# Side-chain replacements in a minibinder against flavodoxin

The target is a flavodoxin from Erysipelotrichaceae, a member of a family of small electron-transfer proteins.

Target sequence: MCMSKKYLIVYYSQSGNTKSAAELIQHVVDADLYEIEAQDPYPTNYKELLKRVREEMDENVDVAYKPVSIDVSSYDVIFVGTPNWGGKVALPLATFLKQQDLTGKTILPFLSHGGVGKQDIEDDLKELCPGAKVGSAYSAFQKVEEDDVEDVIAWMYQYMDRA

The site combines a helical face, where target Y46, L50 and V53 offer nonpolar surface beside the charged K47 and R54, with loops carrying W85, G86, G114 to V116 and Q119. Target F141 lies on a strand nearby.

The 81-residue starting binder: NNDEENEEEIEELFKELEELIKELEEAIDEDDEEKLKELRKKFHKIYKKAQKLISKAENKEELKEKLEKIVIKFIYVLFPQ

Modelled complex:
């Protein structure tokens, strides 16, 4: 009987940094890959982006995402990729995660940040995904560079070999 | 007196981080994307140096709390890309 693990990558990306990291992980791991997109796309102007995200966070908005056809129950390990928004998971991705039952699943966070690292991302994921096993996040300043590939692989194997 | 020299260096890094937050706010207000990019790199470098020095300090819990207050200001000003 084959007992291989099934891997999923789900991510939100605003500027492409998190998308690049997700694609790197997929090149290393046989994983299904899905992007979560905001139903109403965010502006590309940084000042307008900040204003909207701040307002949504202050009002605790469940930001809608474009429909995806993902059955999370069929996966054992879920890579969750996000930019660091206010120290937390990006809002459209947070809405998606709240709607899933990830009890007993392993979540491996990866993130892009603008200067201060992962902050509360791991704790935010524990709250969004109660009953999941949230691993230590891989954290990149902006994007994962080619020289970082071996570190990403080492991070992944801490969890893949233990499963 | 290495502890006093180390703490003085850390406090100087805190001052630099706070000044950088002001410059980041100005760059955002001016829609100066290139300046914003330069300032983020500078902030990140100084932030990492501060974390490293704090981890070796005898009063590291107090210094961590001071750095956390600066990080809260940074997060309010700037989301990562």
């Amino acid at each position: 009987m084959c007992m291989s693990k099934k891997y999923l990558i789900v991510y939100y990306s605003q500027s492409g940094n998190t998308k690049s990291a997700a694609e790197l992980i997929q090149h290393v791991v046989d994983a299904d890959l899905y992007e979560i997109e905001a139903q109403d796309p965010y502006p590309t102007n940084y000042k307008e982006l900040l204003k909207r995200v701040r307002e949504e966070m202050d009002e605790n908005v469940d930001v809608a995402y474009k429909p995806v056809s993902i059955d999370v129950s069929s996966y054992d390990v879920i890579f969750v990729g996000t930019p660091n928004w206010g120290g937390k998971v990006a809002l459209p991705l947070a809405t998606f995660l709240k709607q899933q039952d990830l009890t007993g699943k392993t979540i491996l966070p990866f993130l892009s940040h603008g200067g201060v690292g992962k902050q509360d991302i791991e704790d935010d994921l524990k709250e969004l995904c109660p009953g999941a096993k949230v691993g230590s996040a891989y954290s990149a300043f902006q994007k994962v560079e080619e020289d970082d590939v071996e570190d990403v692989i080492a991070w992944m194997y801490q969890y893949m070999d233990r499963a | 007196n290495n502890d006093e020299e180390n703490e003085e260096e850390i406090e100087e890094l805190f001052k630099e981080l706070e000044e950088l937050i002001k410059e980041l706010e100005e760059a955002i207000d001016e829609d100066d994307e290139e300046k914003l990019k330069e300032l983020r790199k500078k902030f990140h470098k100084i932030y990492k140096k501060a974390q490293k020095l704090i981890s070796k300090a005898e009063n590291k819990e107090e210094l961590k709390e001071k750095l956390e207050k600066i990080v809260i200001k940074f997060i309010y000003v700037l989301f990562p890309q």

Binder helix 1 meets the helical face, helices 2 and 3 flank target V116, and a terminal loop reaches target W85. All structures and binding effects here are computed rather than measured. Each candidate is made from, and compared with, the best design so far, called the incumbent.

## D to E at position 31 and E to A at position 33

This candidate scores level with the starting design, which remains the incumbent. In a binder loop, D31 hydrogen-bonds to target N45, whereas the longer E31 only grazes N45 and K47, suggesting that the bond is dispensable. Position 33 makes no lasting contact in either form.

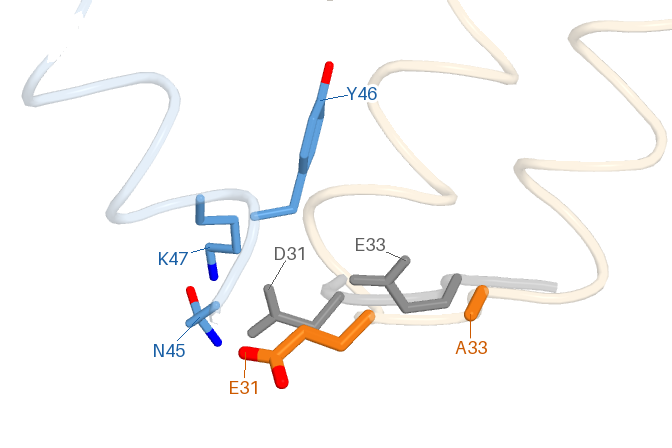
D to E at position 31 and E to A at position 33, with old side chains gray, new ones orange and target N45, Y46 and K47 blue. Dashes in these pictures mark polar contacts in a single prediction; the text counts only contacts that most of the models share.

## I to N at position 75 and L to A at position 78

The pair is predicted to bind more tightly and is carried forward. On helix 3, N75 keeps isoleucine's contact with target G86 and turns packing against Q119 into a hydrogen bond. In the terminal loop, A78 gives up most of leucine's contact with target Y46. Pairing two amides plausibly helps, although neither replacement is tested alone.

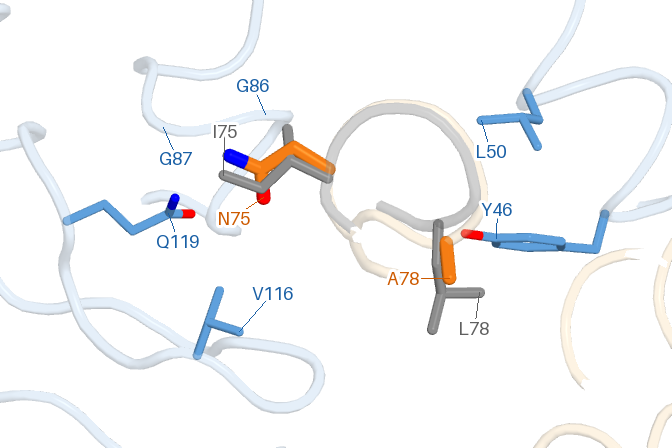
I to N at position 75 and L to A at position 78, with target Y46, G86 and Q119.

## H to R at position 44 and F to R at position 79

These replacements are predicted to be severely damaging, and the complex cannot be modelled reliably. In the incumbent, H44 contacts target G115 and F141, while F79 nestles among target L50, V53 and W85. A charge probably suits that nonpolar patch poorly, but either arginine could be responsible.

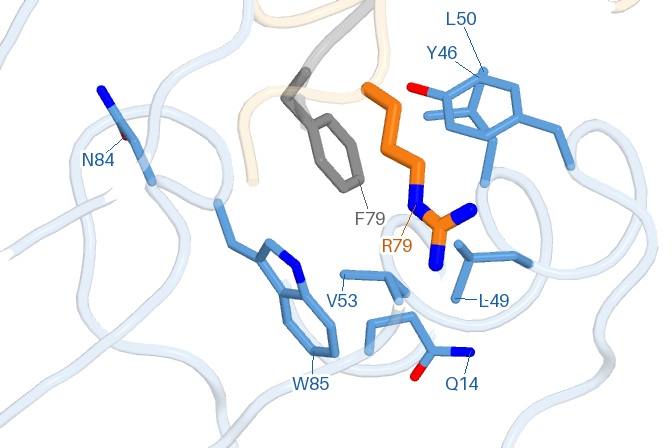
F to R at position 79, overlaid on the earlier pose, with target Y46, L50, V53 and W85.

## I to V at position 28 and H to V at position 44

The candidate scores far below the incumbent. On helix 1, V28 still meets target Y46 and L50 but loses K47. On helix 2, V44 retains target F141 but neither touches nor hydrogen-bonds to G115. Shorter reach and valine's low helix propensity may both contribute.

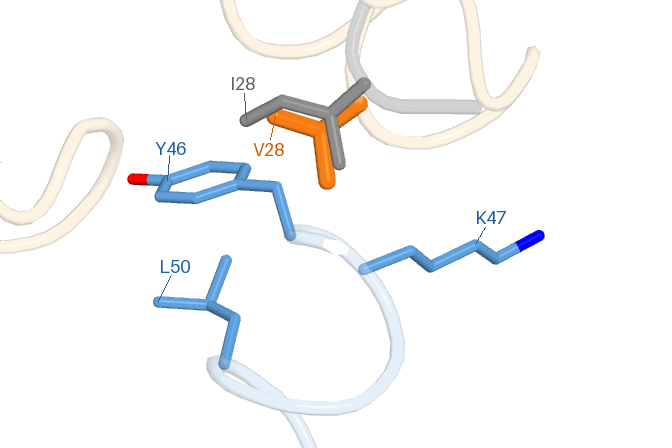
I to V at position 28, beside target Y46, K47 and L50.

## Y to G at position 47 and F to T at position 74

Weaker binding is predicted here. Both original rings rest against target V116. G47 loses that contact, while T74 keeps it but leaves target G114, and binder H44 loses its hydrogen bond. Stripping cover from the target's valine is a likely cost, and glycine may also loosen helix 2.

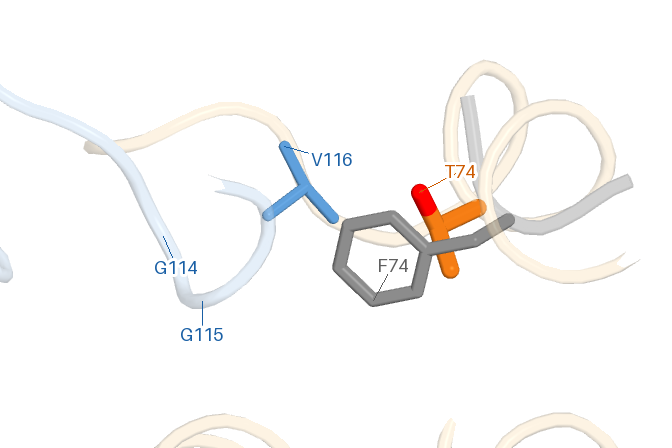
F to T at position 74, with target G114, G115 and V116.

## F to Y at position 74, P to Q at position 80 and Q to E at position 81

All three together are predicted to be tolerated, and the incumbent stays. Y74 adds a hydrogen bond to the backbone of target G114. Where P80 leaned on target W85, Q80 hydrogen-bonds to N84, W85 and G114. E81 exchanges scattered light contacts for packing against target Q14 and S15. The new bonds may merely repay the cost of shedding water.

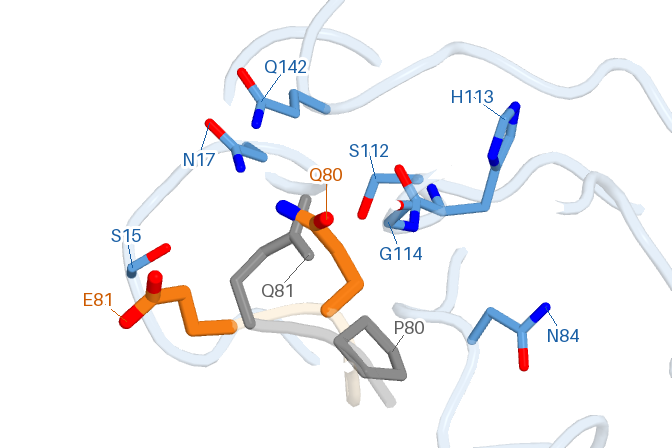
P to Q at position 80 and Q to E at position 81, with target S15, N84, H113 and G114.

## D to E at position 29, R to H at position 40 and P to L at position 80

This candidate scores about the same and is not kept. E29 turns a glancing contact with target K47 into a salt bridge, and L80 extends beyond target W85 onto the helical face. H40 keeps arginine's bond to target G114 but loses Y46 and F141, so gains and losses may cancel.

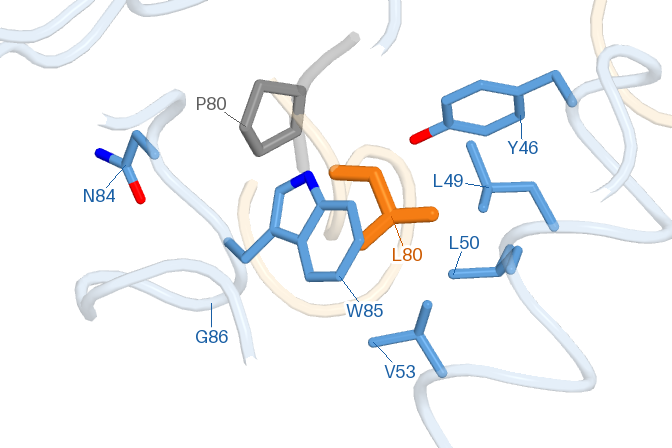
P to L at position 80, with target Y46, L49, L50, V53 and W85.

## R to L at position 40 and N to Q at position 75

Predicted binding is essentially unchanged, so the incumbent stands. L40 cannot make arginine's side-chain hydrogen bonds to target Y46 and G114. Q75 stays against target G86 but drops the bond to Q119. None of these bonds therefore appears essential.

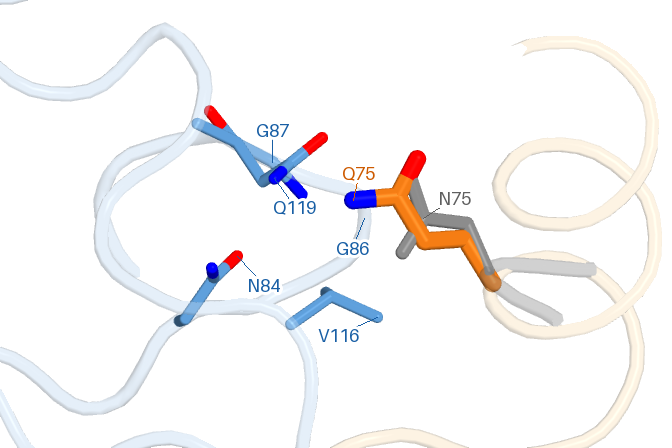
N to Q at position 75, near target G86 and Q119.

## K to M at position 41, Y to R at position 76 and P to K at position 80

The combination scores below the incumbent. M41 touches target F141 as lysine did. R76 keeps a backbone hydrogen bond to target R54 but loses tyrosine's packing there, and position 80 shifts its packing from target W85 to H113, G114 and Q142. Placing one arginine beside another may be unfavorable.

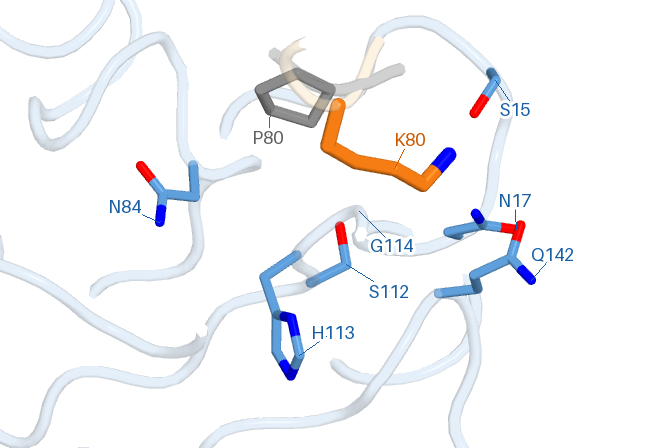
P to K at position 80, with target H113, G114 and Q142.

## I to L at position 28, F to Y at position 43 and A to S at position 78

This set is predicted to be damaging. The differently branched L28 loses target L50, Y43 preserves contact with target V116, and S78, like alanine, hardly engages the target. Lost nonpolar packing at position 28 is one possible cause.

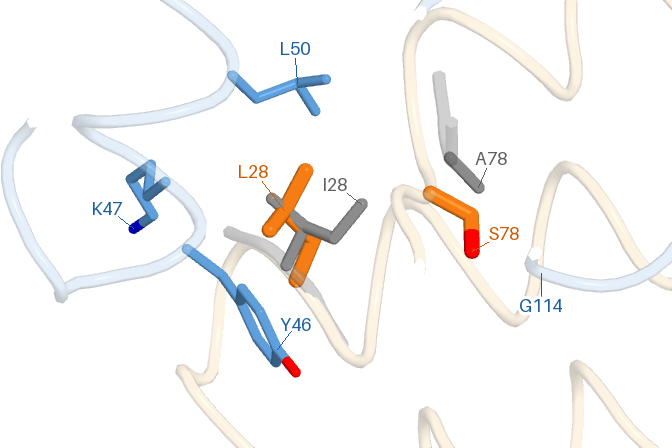
I to L at position 28 and A to S at position 78, with target Y46, K47, L50 and G114.

## F to V at position 43, Y to F at position 47 and Y to L at position 76

The candidate scores above the incumbent and takes its place. Position 43 moves from target V116 to G115, F47 keeps a ring on V116, and L76 packs against target R54 without the former backbone bond. Elsewhere, binder N75 gains a hydrogen bond to the backbone of target G86, binder V71 reaches target Q119, and binder H44 releases target G115. The smaller side chains may let the helices settle differently, but no single replacement can claim the gain.

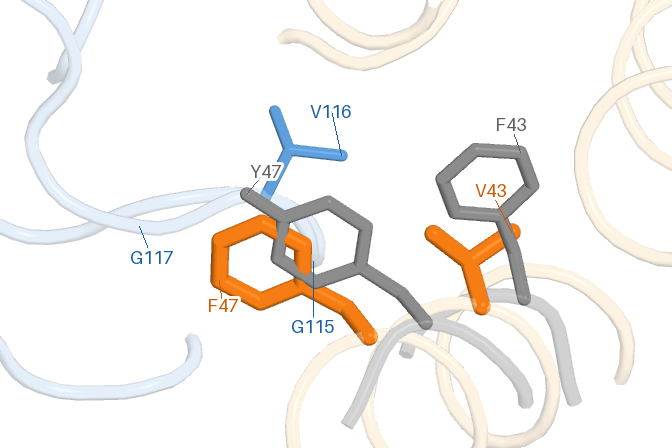
F to V at position 43 and Y to F at position 47, with target G115, V116 and G117.

## D to N at position 31, N to V at position 75 and P to N at position 80

This candidate is predicted to bind much more weakly. Although N31 gains a hydrogen bond to target N45, V75 forfeits those to target G86 and Q119. N80 abandons proline's seat on target P83, S112 and H113 for Y46. Losing both the amide on helix 3 and proline's rigidity may unsettle the binder's tail.

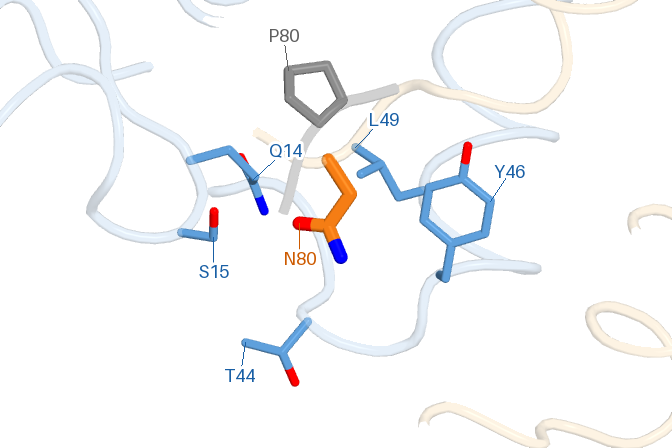
P to N at position 80, with the old binder overlaid on the new pose, near target S15, Y46 and L49.

## D to E at position 29 and A to K at position 78

The pair scores below the incumbent. D29 by now forms a salt bridge with target K47, which E29 keeps while adding a backbone bond. K78, like alanine, only skims the target. Since E29 appeared in a tolerated candidate, lysine is the likelier liability, though the contacts do not show why.

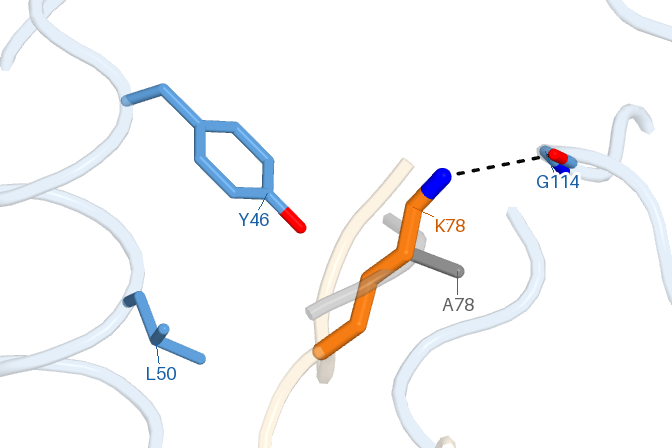
A to K at position 78, near target Y46, L50 and G114.

## K to R at position 35 and N to D at position 59

These replacements are predicted to be advantageous and enter the incumbent. Neither position 35 on helix 2 nor position 59 in a loop holds a target contact before or after, and binder R40 loses its bond to target Y46. The contacts leave this gain unexplained.

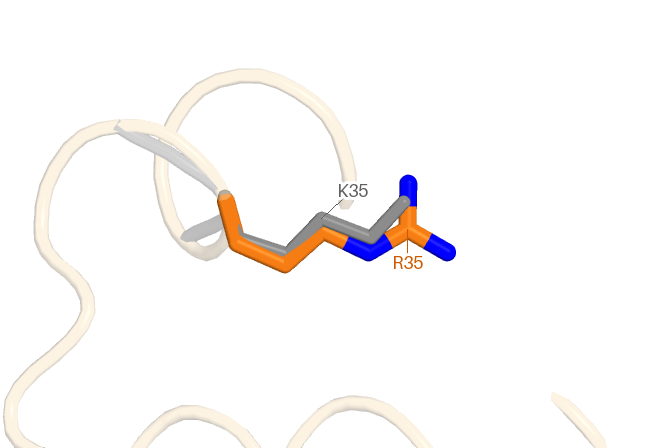
K to R at position 35, with no target residue near enough to draw.

## E to G at position 5 and F to L at position 79

The candidate is predicted to bind more weakly. L79 preserves most of phenylalanine's contacts but loses target L49, suggesting that the ring fills this patch better. Position 5 stays off the interface, although glycine could destabilize helix 1.

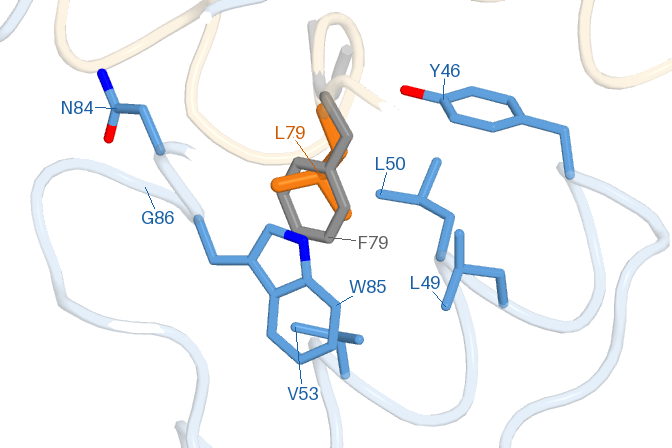
F to L at position 79, among target Y46, L49, L50, V53 and W85.

## What this target wants from a binder

The best design carries R35, V43, F47, D59, N75, L76 and A78. It scores far above the start, with a confidently predicted interface.

Final sequence: NNDEENEEEIEELFKELEELIKELEEAIDEDDEERLKELRKKVHKIFKKAQKLISKAEDKEELKEKLEKIVIKFNLVAFPQ

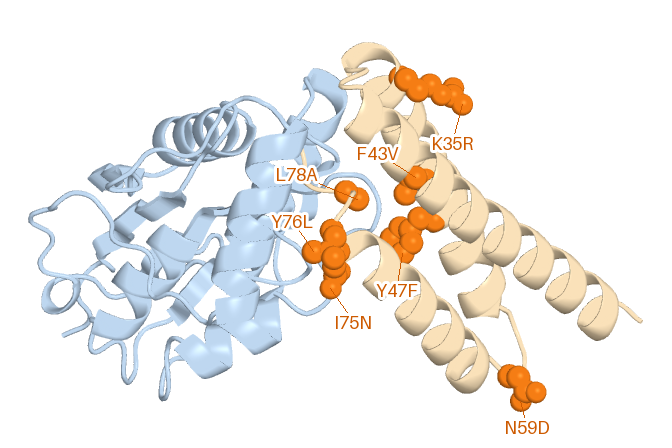
The final complex, with the target pale blue, the binder pale orange and side chains that differ from the start as orange spheres.

The predictions favor well-fitted nonpolar side chains: binder F79 against target Y46, L49, L50, V53 and W85, binder I28 on the helical face, and rings at binder positions 47 and 74 around target V116. They also favor an amide at position 75 near target G86, histidine at 44 beside target F141, and the compact V43, L76 and A78. Positions 31, 40 and 81 appear more permissive.

The changes to avoid are arginine or valine at 44, a charged or smaller residue at 79, reshaping I28, removing both rings at 47 and 74, valine at 75, and positive charge in the terminal loop. Extra hydrogen bonds do not reliably improve predicted binding. Because every candidate combines replacements, each of these preferences remains an inference.